Target, a carbonic anhydrase from Saccharothrix: MLDIDVTTFQRTWGPRLAAFAHGQWPTVLFVSCSDSRVVPNLITGAEPGKLFEYRTAGNVISPYTTSQPCSASATIEYAVNILGVRDIVVCGHSHCGAVGAAVRGDDLTLVPAVRQWVHGNGIGRESLSAEEADDPALTGAVIRHLATQLANLHTYPEVNRRVSDGRLRVHGWFYEVDTGEVRQLRDGFLVSL

Starting design, a 63-residue minibinder: GEILPEDVDFTPEPLPLSEVENSQIRIVTWPDPDDPDYYIVAVVYKDKNGKWKLDSKVRGPKN

This is the structural model for those sequences.
């Protein structure tokens, strides 16, 4: 039996949703991990309709490609070129399972799709030192991974163009799953919002 | 401040994880010198001596 309550949302929000039959107008593309502890609307206070979302194991943005179907390329291109979002947030998080598995060198033979995902996207390619491996938050590894995803986002031609001419802003966030704190990369440093 | 390719030490030395929270990290884009239809997107960091170093890079198409 699915232990979920769908009645409260419908009762509370249903009367307010009629306009969505006519479209959506999000202002933010929110890219985050599929981790169940990361809940974008709760973290941001956003109501339905504000966030366009892209979620993957490890908040991965693959480099832009049209050579084959690519979920990141299609989703991000749609958000930017069609929906005209003004902001993209790429949100990494503490205690990330995908980053952790990569930097610890976990045995992923029983999860070959996960293994291909982690290795194929270069998640945590460098090994941790013994001291770094004792940081359960994996803060350094997550932040470096976040920087790589932000760089991959700039391989998208229209993202790069719109950032250059001021129509689009890109933000790197670090969310702590055990405190709820959000920090951002600003001028190259991780600082409080 | 714009960071130019000539300001960056391209010797492969990824940002050590122990240094991440104490390093300035920037994402920069430059024309690809080998292919005019592409650009290079680089993750760079400032080491403890104040020198910009390359952490990683990726190519992106201009169009």
């Amino acid at each position: 039996m699915l232990d979920i309550d769908v009645t409260t949302f419908q009762r509370t929000w249903g009367p307010r949703l009629a306009a969505f039959a006519h479209g959506q107008w999000p202002t933010v593309l929110f890219v985050s991990c599929s981790d169940s502890r990361v809940v974008p609307n709760l973290i941001t206070g956003a109501e339905p309709g504000k966030l366009f979302e892209y979620r993957t194991a490890g908040n991965v943005i693959s480099p832009y490609t049209t050579s084959q179907p690519c979920s990141a390329s299609a989703t991000i291109e749609y958000a930017v070129n069609i929906l005209g979002v003004r902001d993209i947030v790429v949100c990494g998080h503490s205690h990330c399972g995908a980053v952790g598995a990569a930097v610890r060198g976990d045995d992923l033979t029983l999860v070959p799709a996960v293994r291909q995902w982690v290795h194929g996207n270069g998640i945590g390619r460098e090994s941790l030192s013994a001291e770094e491996a004792d940081d359960p938050a994996l803060t350094g590894a997550v932040i470096r991974h976040l920087a790589t995803q932000l760089a991959n986002l700039h391989t998208y031609p229209e993202v790069n163009r719109r950032v250059s001419d001021g129509r689009l802003r890109v933000h790197g966030w670090f969310y702590e799953v055990d405190t709820g704190e959000v920090r951002q990369l600003r001028d190259g440093f991780l600082v409080s919002l | 401040g714009e960071i130019l390719p000539e300001d960056v030490d391209f010797t492969p030395e990824p940002l050590p994880l122990s240094e991440v929270e104490n390093s300035q990290i920037r994402i920069v884009t430059w024309p690809d010198p080998d292919d005019p239809d592409y650009y290079i997107v680089a993750v760079v960091y400032k080491d403890k001596n104040g020198k910009w170093k390359l952490d990683s890079k990726v190519r992106g198409p201009k169009n």

The site is a largely helical surface of the target running from Thr139 to Arg161, bordered by loops around Pro63, Glu126 and Asp187. The binder meets it with a helix, three strands and nearby loops.

Every structure here is computed, and every binding outcome is judged from those structures, not measured. Substitutions are always in the binder, and each design is compared with the parent, the best design up to that point.

## Design 1: position 41

Problem: Would ordering Val41 to Tyr give me a better predicted binder than I have now?

Solution: No, a far worse one. Val41, on the second strand, rests against the target's helical Ala151 and His154. With tyrosine, the model finds no reliable placement for the binder. A large ring probably cannot fit where the strand lies close to the helix.

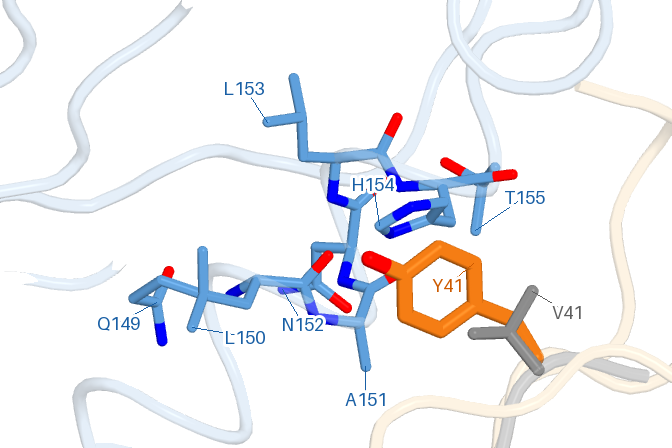
Val41 to Tyr overlaid on the parent's pose near target Ala151 and His154, with the old side chain gray, the new one orange and target residues blue. In every panel, a dashed line is a polar contact in that particular model; the description keeps to bonds found in a majority of the models.

## Design 2: position 58

Problem: True or false: Val58 to Phe strengthens predicted binding.

Solution: False; it gets far weaker. Val58, on the third strand, nestles against the target's Pro63 and Thr155, and the variant has no convincing bound structure. Both side chains are hydrophobic, so size or shape is the likely trouble.

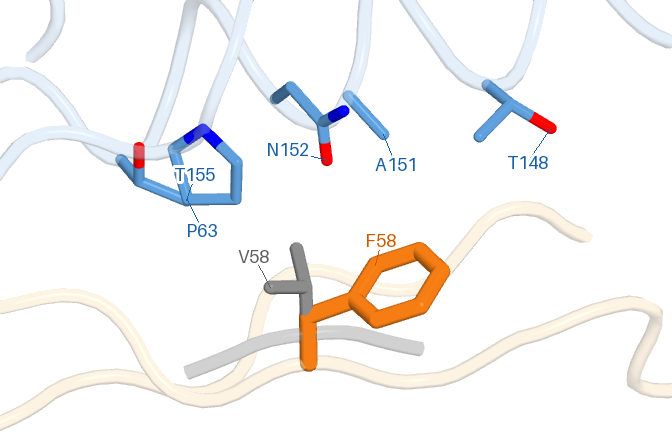
Val58 to Phe overlaid on the parent's pose near target Pro63 and Thr155.

## Design 3: positions 39 and 41

Problem: Would you expect Tyr39 to Leu with Val41 to Arg to loosen the binder's hold?

Solution: Yes, the modelled hold loosens greatly. Tyr39, on the second strand, touches the target's Asn160, but the variant cannot be placed reliably. Long, charged arginine may be too bulky at 41, as tyrosine seemed to be, though either substitution could be responsible.

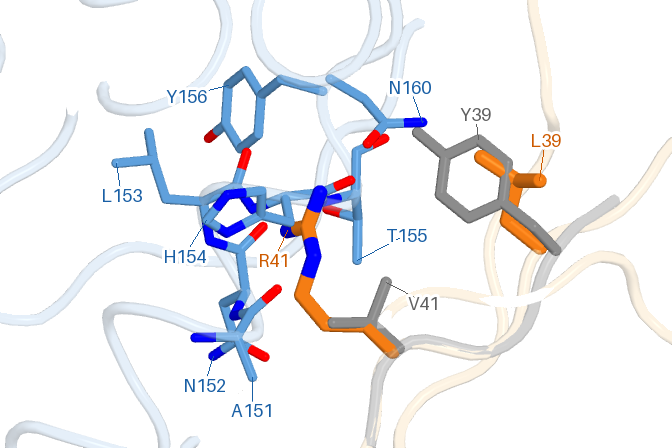
Tyr39 to Leu and Val41 to Arg overlaid on the parent's pose near target Ala151, His154 and Asn160.

## Design 4: position 60

Problem: Does Gly60 to Asn make this a weaker binder in the prediction?

Solution: Yes, far weaker. Gly60, on the third strand, only grazes the target's Thr155, yet asparagine leaves the binding mode uncertain. So slight a contact does not explain the loss. Glycine's small size or backbone freedom may matter.

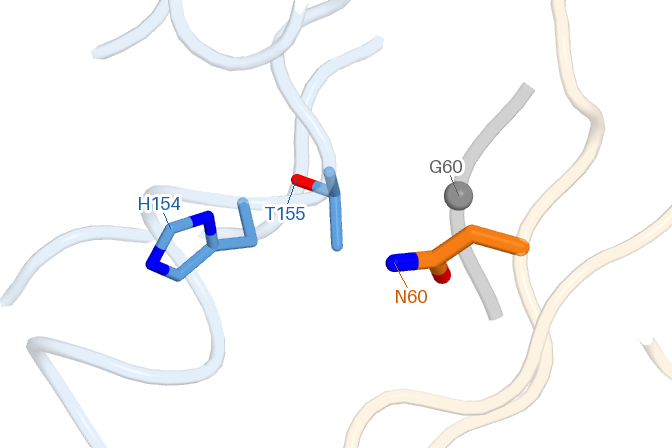
Gly60 to Asn near target His154 and Thr155.

## Design 5: position 24

Problem: Would ordering Gln24 to Glu give me a better predicted binder?

Solution: Yes, a better one. Gln24, in the loop before the first strand, lies against the target's Gly188 and Phe189 and hydrogen-bonds to the Asp187 backbone. Glutamate, similar in shape but negative, keeps the packing and drops the hydrogen bond.

Elsewhere, the binder's Arg26 settles against target Asp187 and Gly188, while its Leu17 loses touch with target Leu128. The gain may come from that repositioning of Arg26. This design becomes the parent.

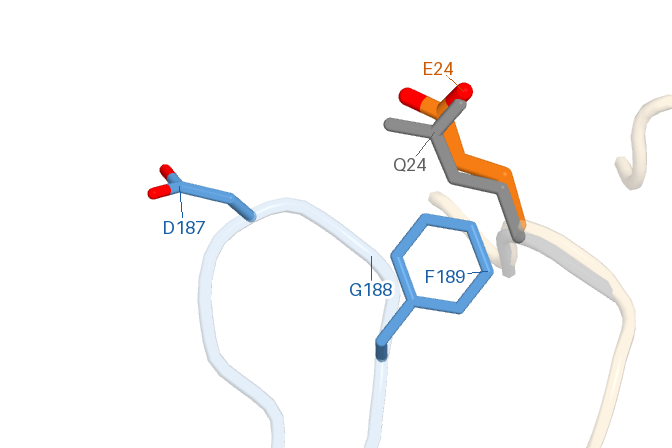
Gln24 to Glu near target Asp187, Gly188 and Phe189.

## Design 6: positions 24 and 62

Problem: True or false: Glu24 to Trp with Lys62 to Pro strengthens predicted binding.

Solution: False; it gets far weaker, and no dependable complex emerges. Tryptophan might crowd the target's Gly188 and Phe189. Proline might distort the binder's terminal loop, where the Lys62 backbone hydrogen-bonds to target Arg161. This design cannot separate the two.

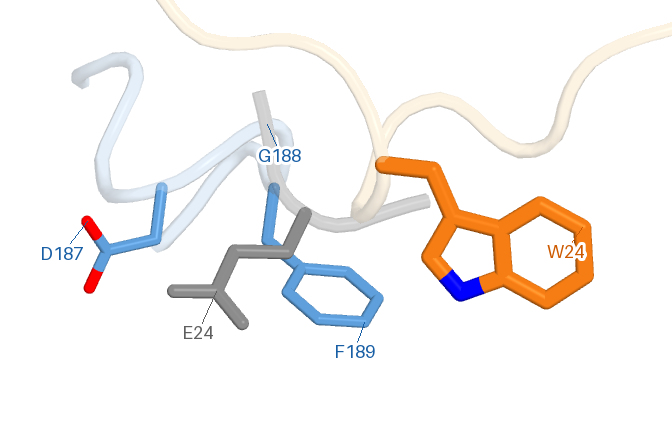
Glu24 to Trp near target Asp187, Gly188 and Phe189.

## Design 7: positions 17 and 23

Problem: Would you expect Leu17 to Tyr with Ser23 to Ala to loosen the hold?

Solution: No, the modelled hold tightens. Leu17, in the binder's helix, touches the target's Glu132, Ala141 and Arg144. Tyrosine keeps these and reaches Val103, Glu126, Leu128 and Gly140. It also hydrogen-bonds to the Glu126 backbone, while its own backbone bonds to Glu132.

A broad ring with a polar tip seems suited to this partly oily, partly polar pocket. Loop position 23 only brushes target Gly188 and Phe189, before and after. The contacts point to tyrosine, but neither substitution is tested alone. Both carry forward into the new parent.

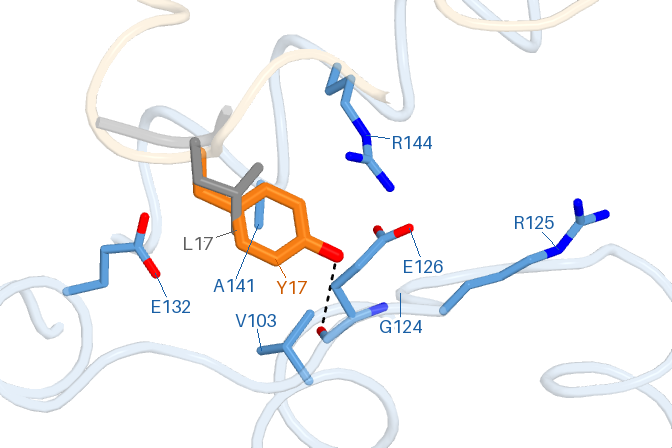
Leu17 to Tyr near target Val103, Glu126, Glu132, Ala141 and Arg144.

## Design 8: positions 17 and 25

Problem: Does Tyr17 to Lys with Ile25 to Gln weaken predicted binding?

Solution: Yes, greatly, and the binder has no trustworthy placement. Lysine replaces the ring with a flexible, charged chain in a pocket that includes the target's Arg144. Ile25, on the first strand, pairs backbone to backbone with target Gly188. Glutamine could make that bond too, but may support the strand less well. Either change could contribute.

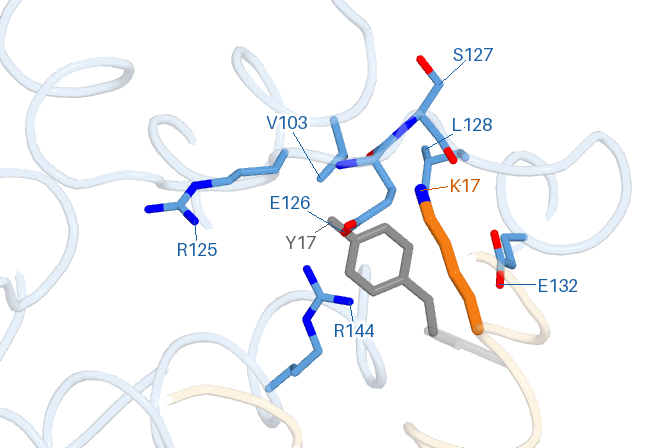
Tyr17 to Lys overlaid on the parent's pose near target Val103, Glu126, Glu132 and Arg144.

## Design 9: positions 17 and 58

Problem: Would ordering Tyr17 to Gln with Val58 to His give me a better predicted binder?

Solution: No, a far worse one. Gln17 still touches the target's Leu128, Glu132 and Ala141, but loses Val103, Glu126, Gly140 and Arg144. His58 leaves target Pro63 and Thr155 to lie against Ala151 and hydrogen-bond to Asn152. The new bond apparently cannot make up for the lost packing, though the blame cannot be divided.

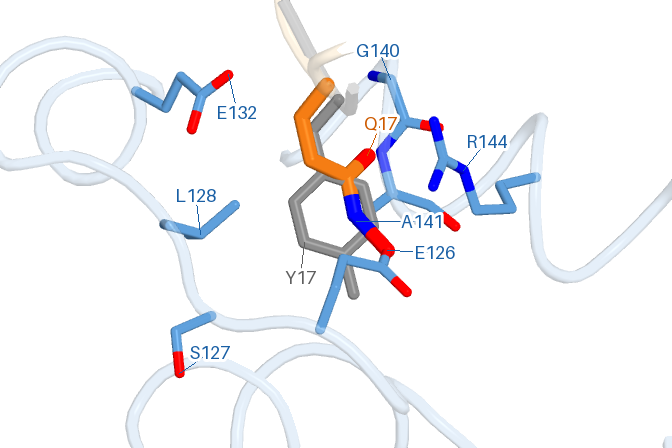
Tyr17 to Gln near target Glu126, Leu128, Glu132 and Ala141.

## Design 10: position 24

Problem: True or false: Glu24 to Arg strengthens predicted binding.

Solution: False; it gets far weaker. Arg24 still touches the target's Phe189 and adds hydrogen bonds to the backbones of Asp187 and Gly188. However, the binder's Glu21 loses its salt bridge to target Arg183, and its Arg26 slips off Gly188. The longer, positive side chain appears to rearrange this edge at its neighbors' expense.

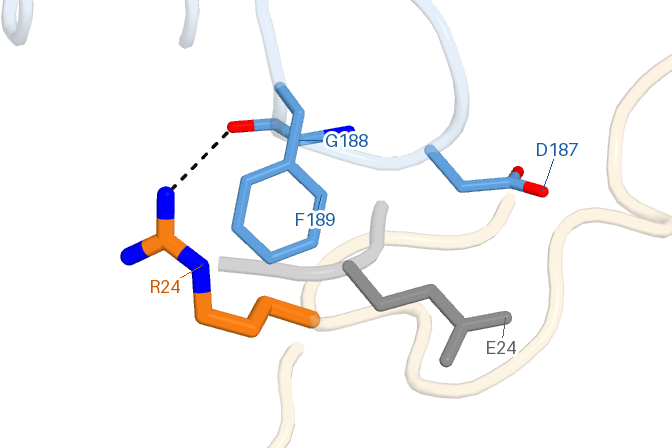
Glu24 to Arg near target Asp187, Gly188 and Phe189.

## Design 11: position 59

Problem: Would you expect Arg59 to Gln to loosen the hold?

Solution: No, the modelled hold is about the same. Either side chain at this third-strand position only skims the target's Thr155, so the positive charge probably contributes little. The parent keeps Arg59.

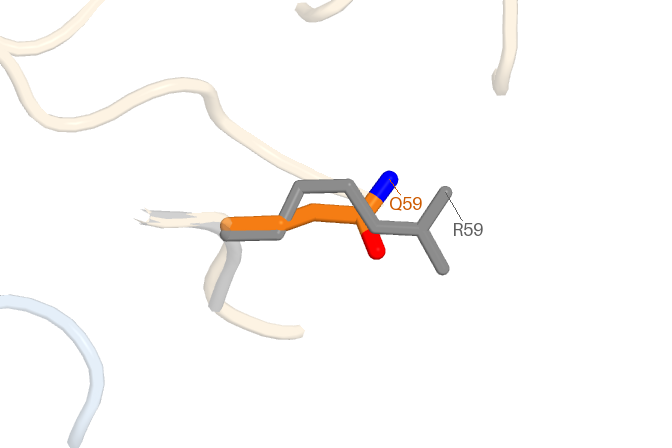
Arg59 to Gln, with no target residue near enough to be drawn.

## Design 12: position 55

Problem: Does Asp55 to Gly make this a weaker binder in the prediction?

Solution: Yes, far weaker. Asp55, on the third strand, packs against the target's Arg144 and forms a salt bridge with it. Glycine loses both and only grazes target Glu126. The binder's Tyr39 gains hydrogen bonds to target His154 and Asn160, but its Lys62 loses the bond to Arg161. The missing charge pair is a likely cause, and glycine may also loosen the strand.

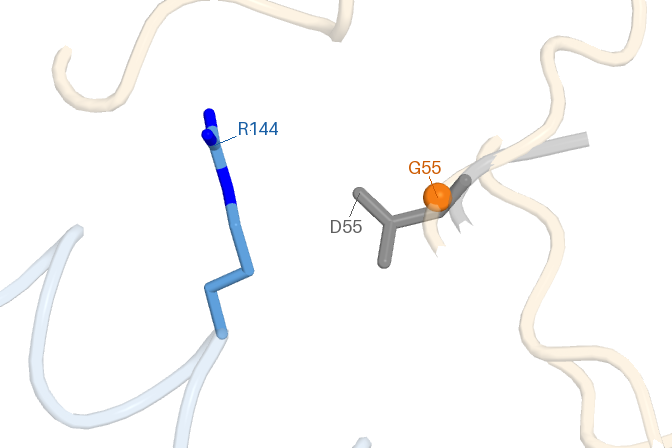
Asp55 to Gly near target Arg144.

## Design 13: position 21

Problem: Would ordering Glu21 to Arg give me a better predicted binder?

Solution: No, a worse one. Glu21, in the helix, touches the target's Thr139 and forms a salt bridge with Arg183. Arginine keeps the Thr139 contact but puts positive charge beside positive charge, which probably explains the decline. Nearby contacts also shift, bringing the binder's Glu24 close to the similarly negative target Asp187.

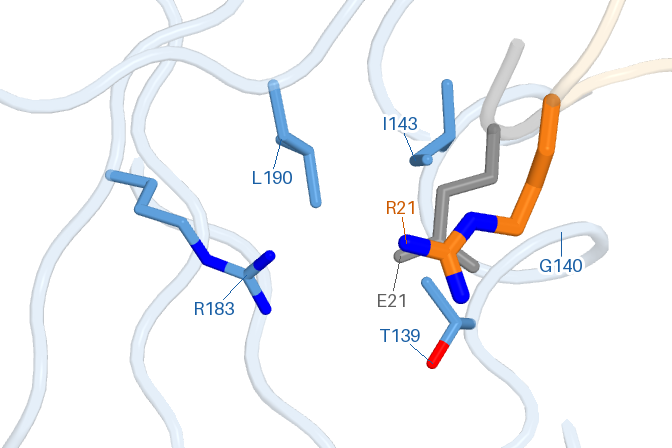
Glu21 to Arg near target Thr139 and Arg183.

## Design 14: position 27

Problem: True or false: Ile27 to Phe strengthens predicted binding.

Solution: False; it gets weaker. Ile27, on the first strand, sits against the target's Leu150 and Ala151. Phenylalanine keeps both and adds Ala147, so the contacts alone do not explain the result. A branched side chain may fit this helix face better than a flat ring.

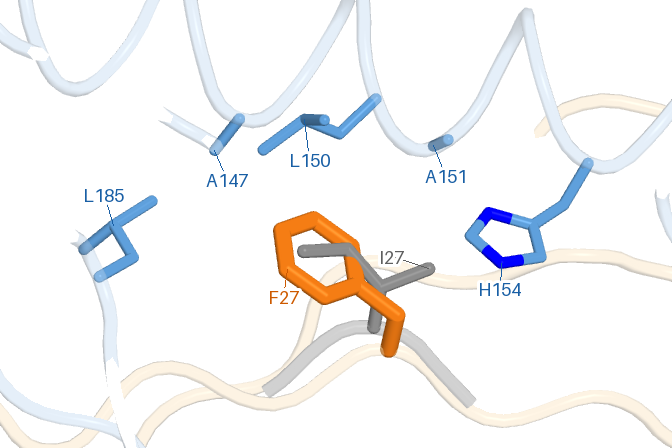
Ile27 to Phe near target Ala147, Leu150 and Ala151.

## Design 15: positions 17 and 39

Problem: Would you expect Tyr17 to Ser with Tyr39 to Glu to loosen the hold?

Solution: Yes, the modelled hold loosens greatly, leaving no credible bound structure. Serine is too small to span the pocket Tyr17 fills. Tyr39 makes only glancing contact with the target's Asn160 in this parent, but may support the binder's fold, so glutamate could share the blame.

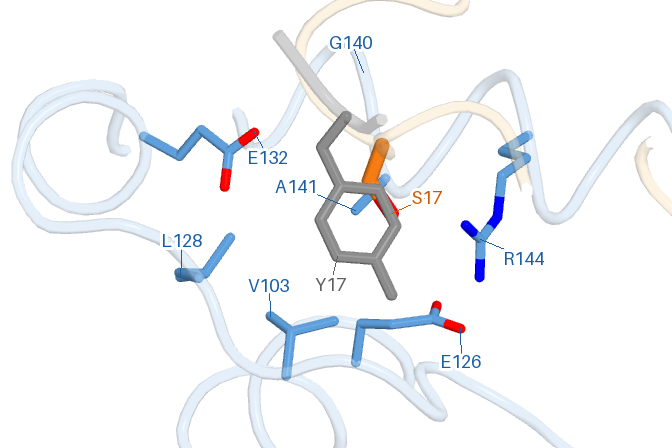
Tyr17 to Ser overlaid on the parent's pose near target Val103, Glu126, Leu128 and Arg144.

## What the target wants

The best overall is design 7, carrying Leu17 to Tyr, Ser23 to Ala and Gln24 to Glu. Its predicted binding is far better than the starting design's, and its interface is modelled with confidence.

Final sequence: GEILPEDVDFTPEPLPYSEVENAEIRIVTWPDPDDPDYYIVAVVYKDKNGKWKLDSKVRGPKN

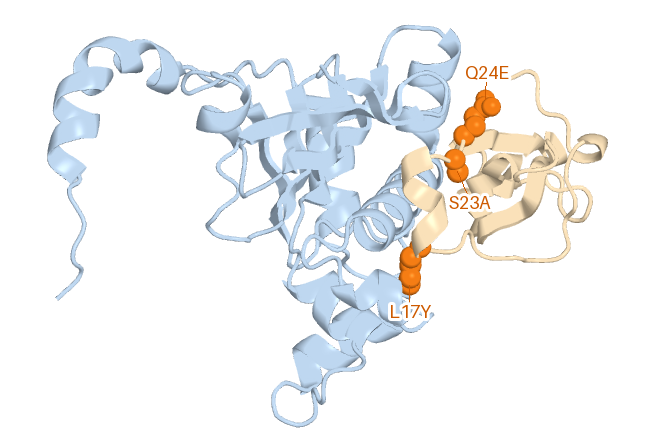
The final complex, with the target pale blue, the binder pale orange and side chains that differ from the start as orange spheres.

The predictions favor tyrosine at binder position 17, filling the pocket lined by target Val103, Glu126, Leu128 and Arg144, although every substitution there came with a second change. They favor acidic side chains at 21 and 55, facing target Arg183 and Arg144. At 24, glutamate does better than glutamine and much better than arginine, beside the backbone pairing of binder Ile25 with target Gly188.

Along the target's Leu150 to Thr155 stretch, the models prefer compact, branched hydrophobic residues: Ile27, Val41 and Val58. Position 60 is best left as glycine, while 59 tolerates glutamine. The predictions argue against aromatic rings at 27, 41 and 58, arginine at 21 or 24, and removing the side chain at 55, even when such changes bring new contacts.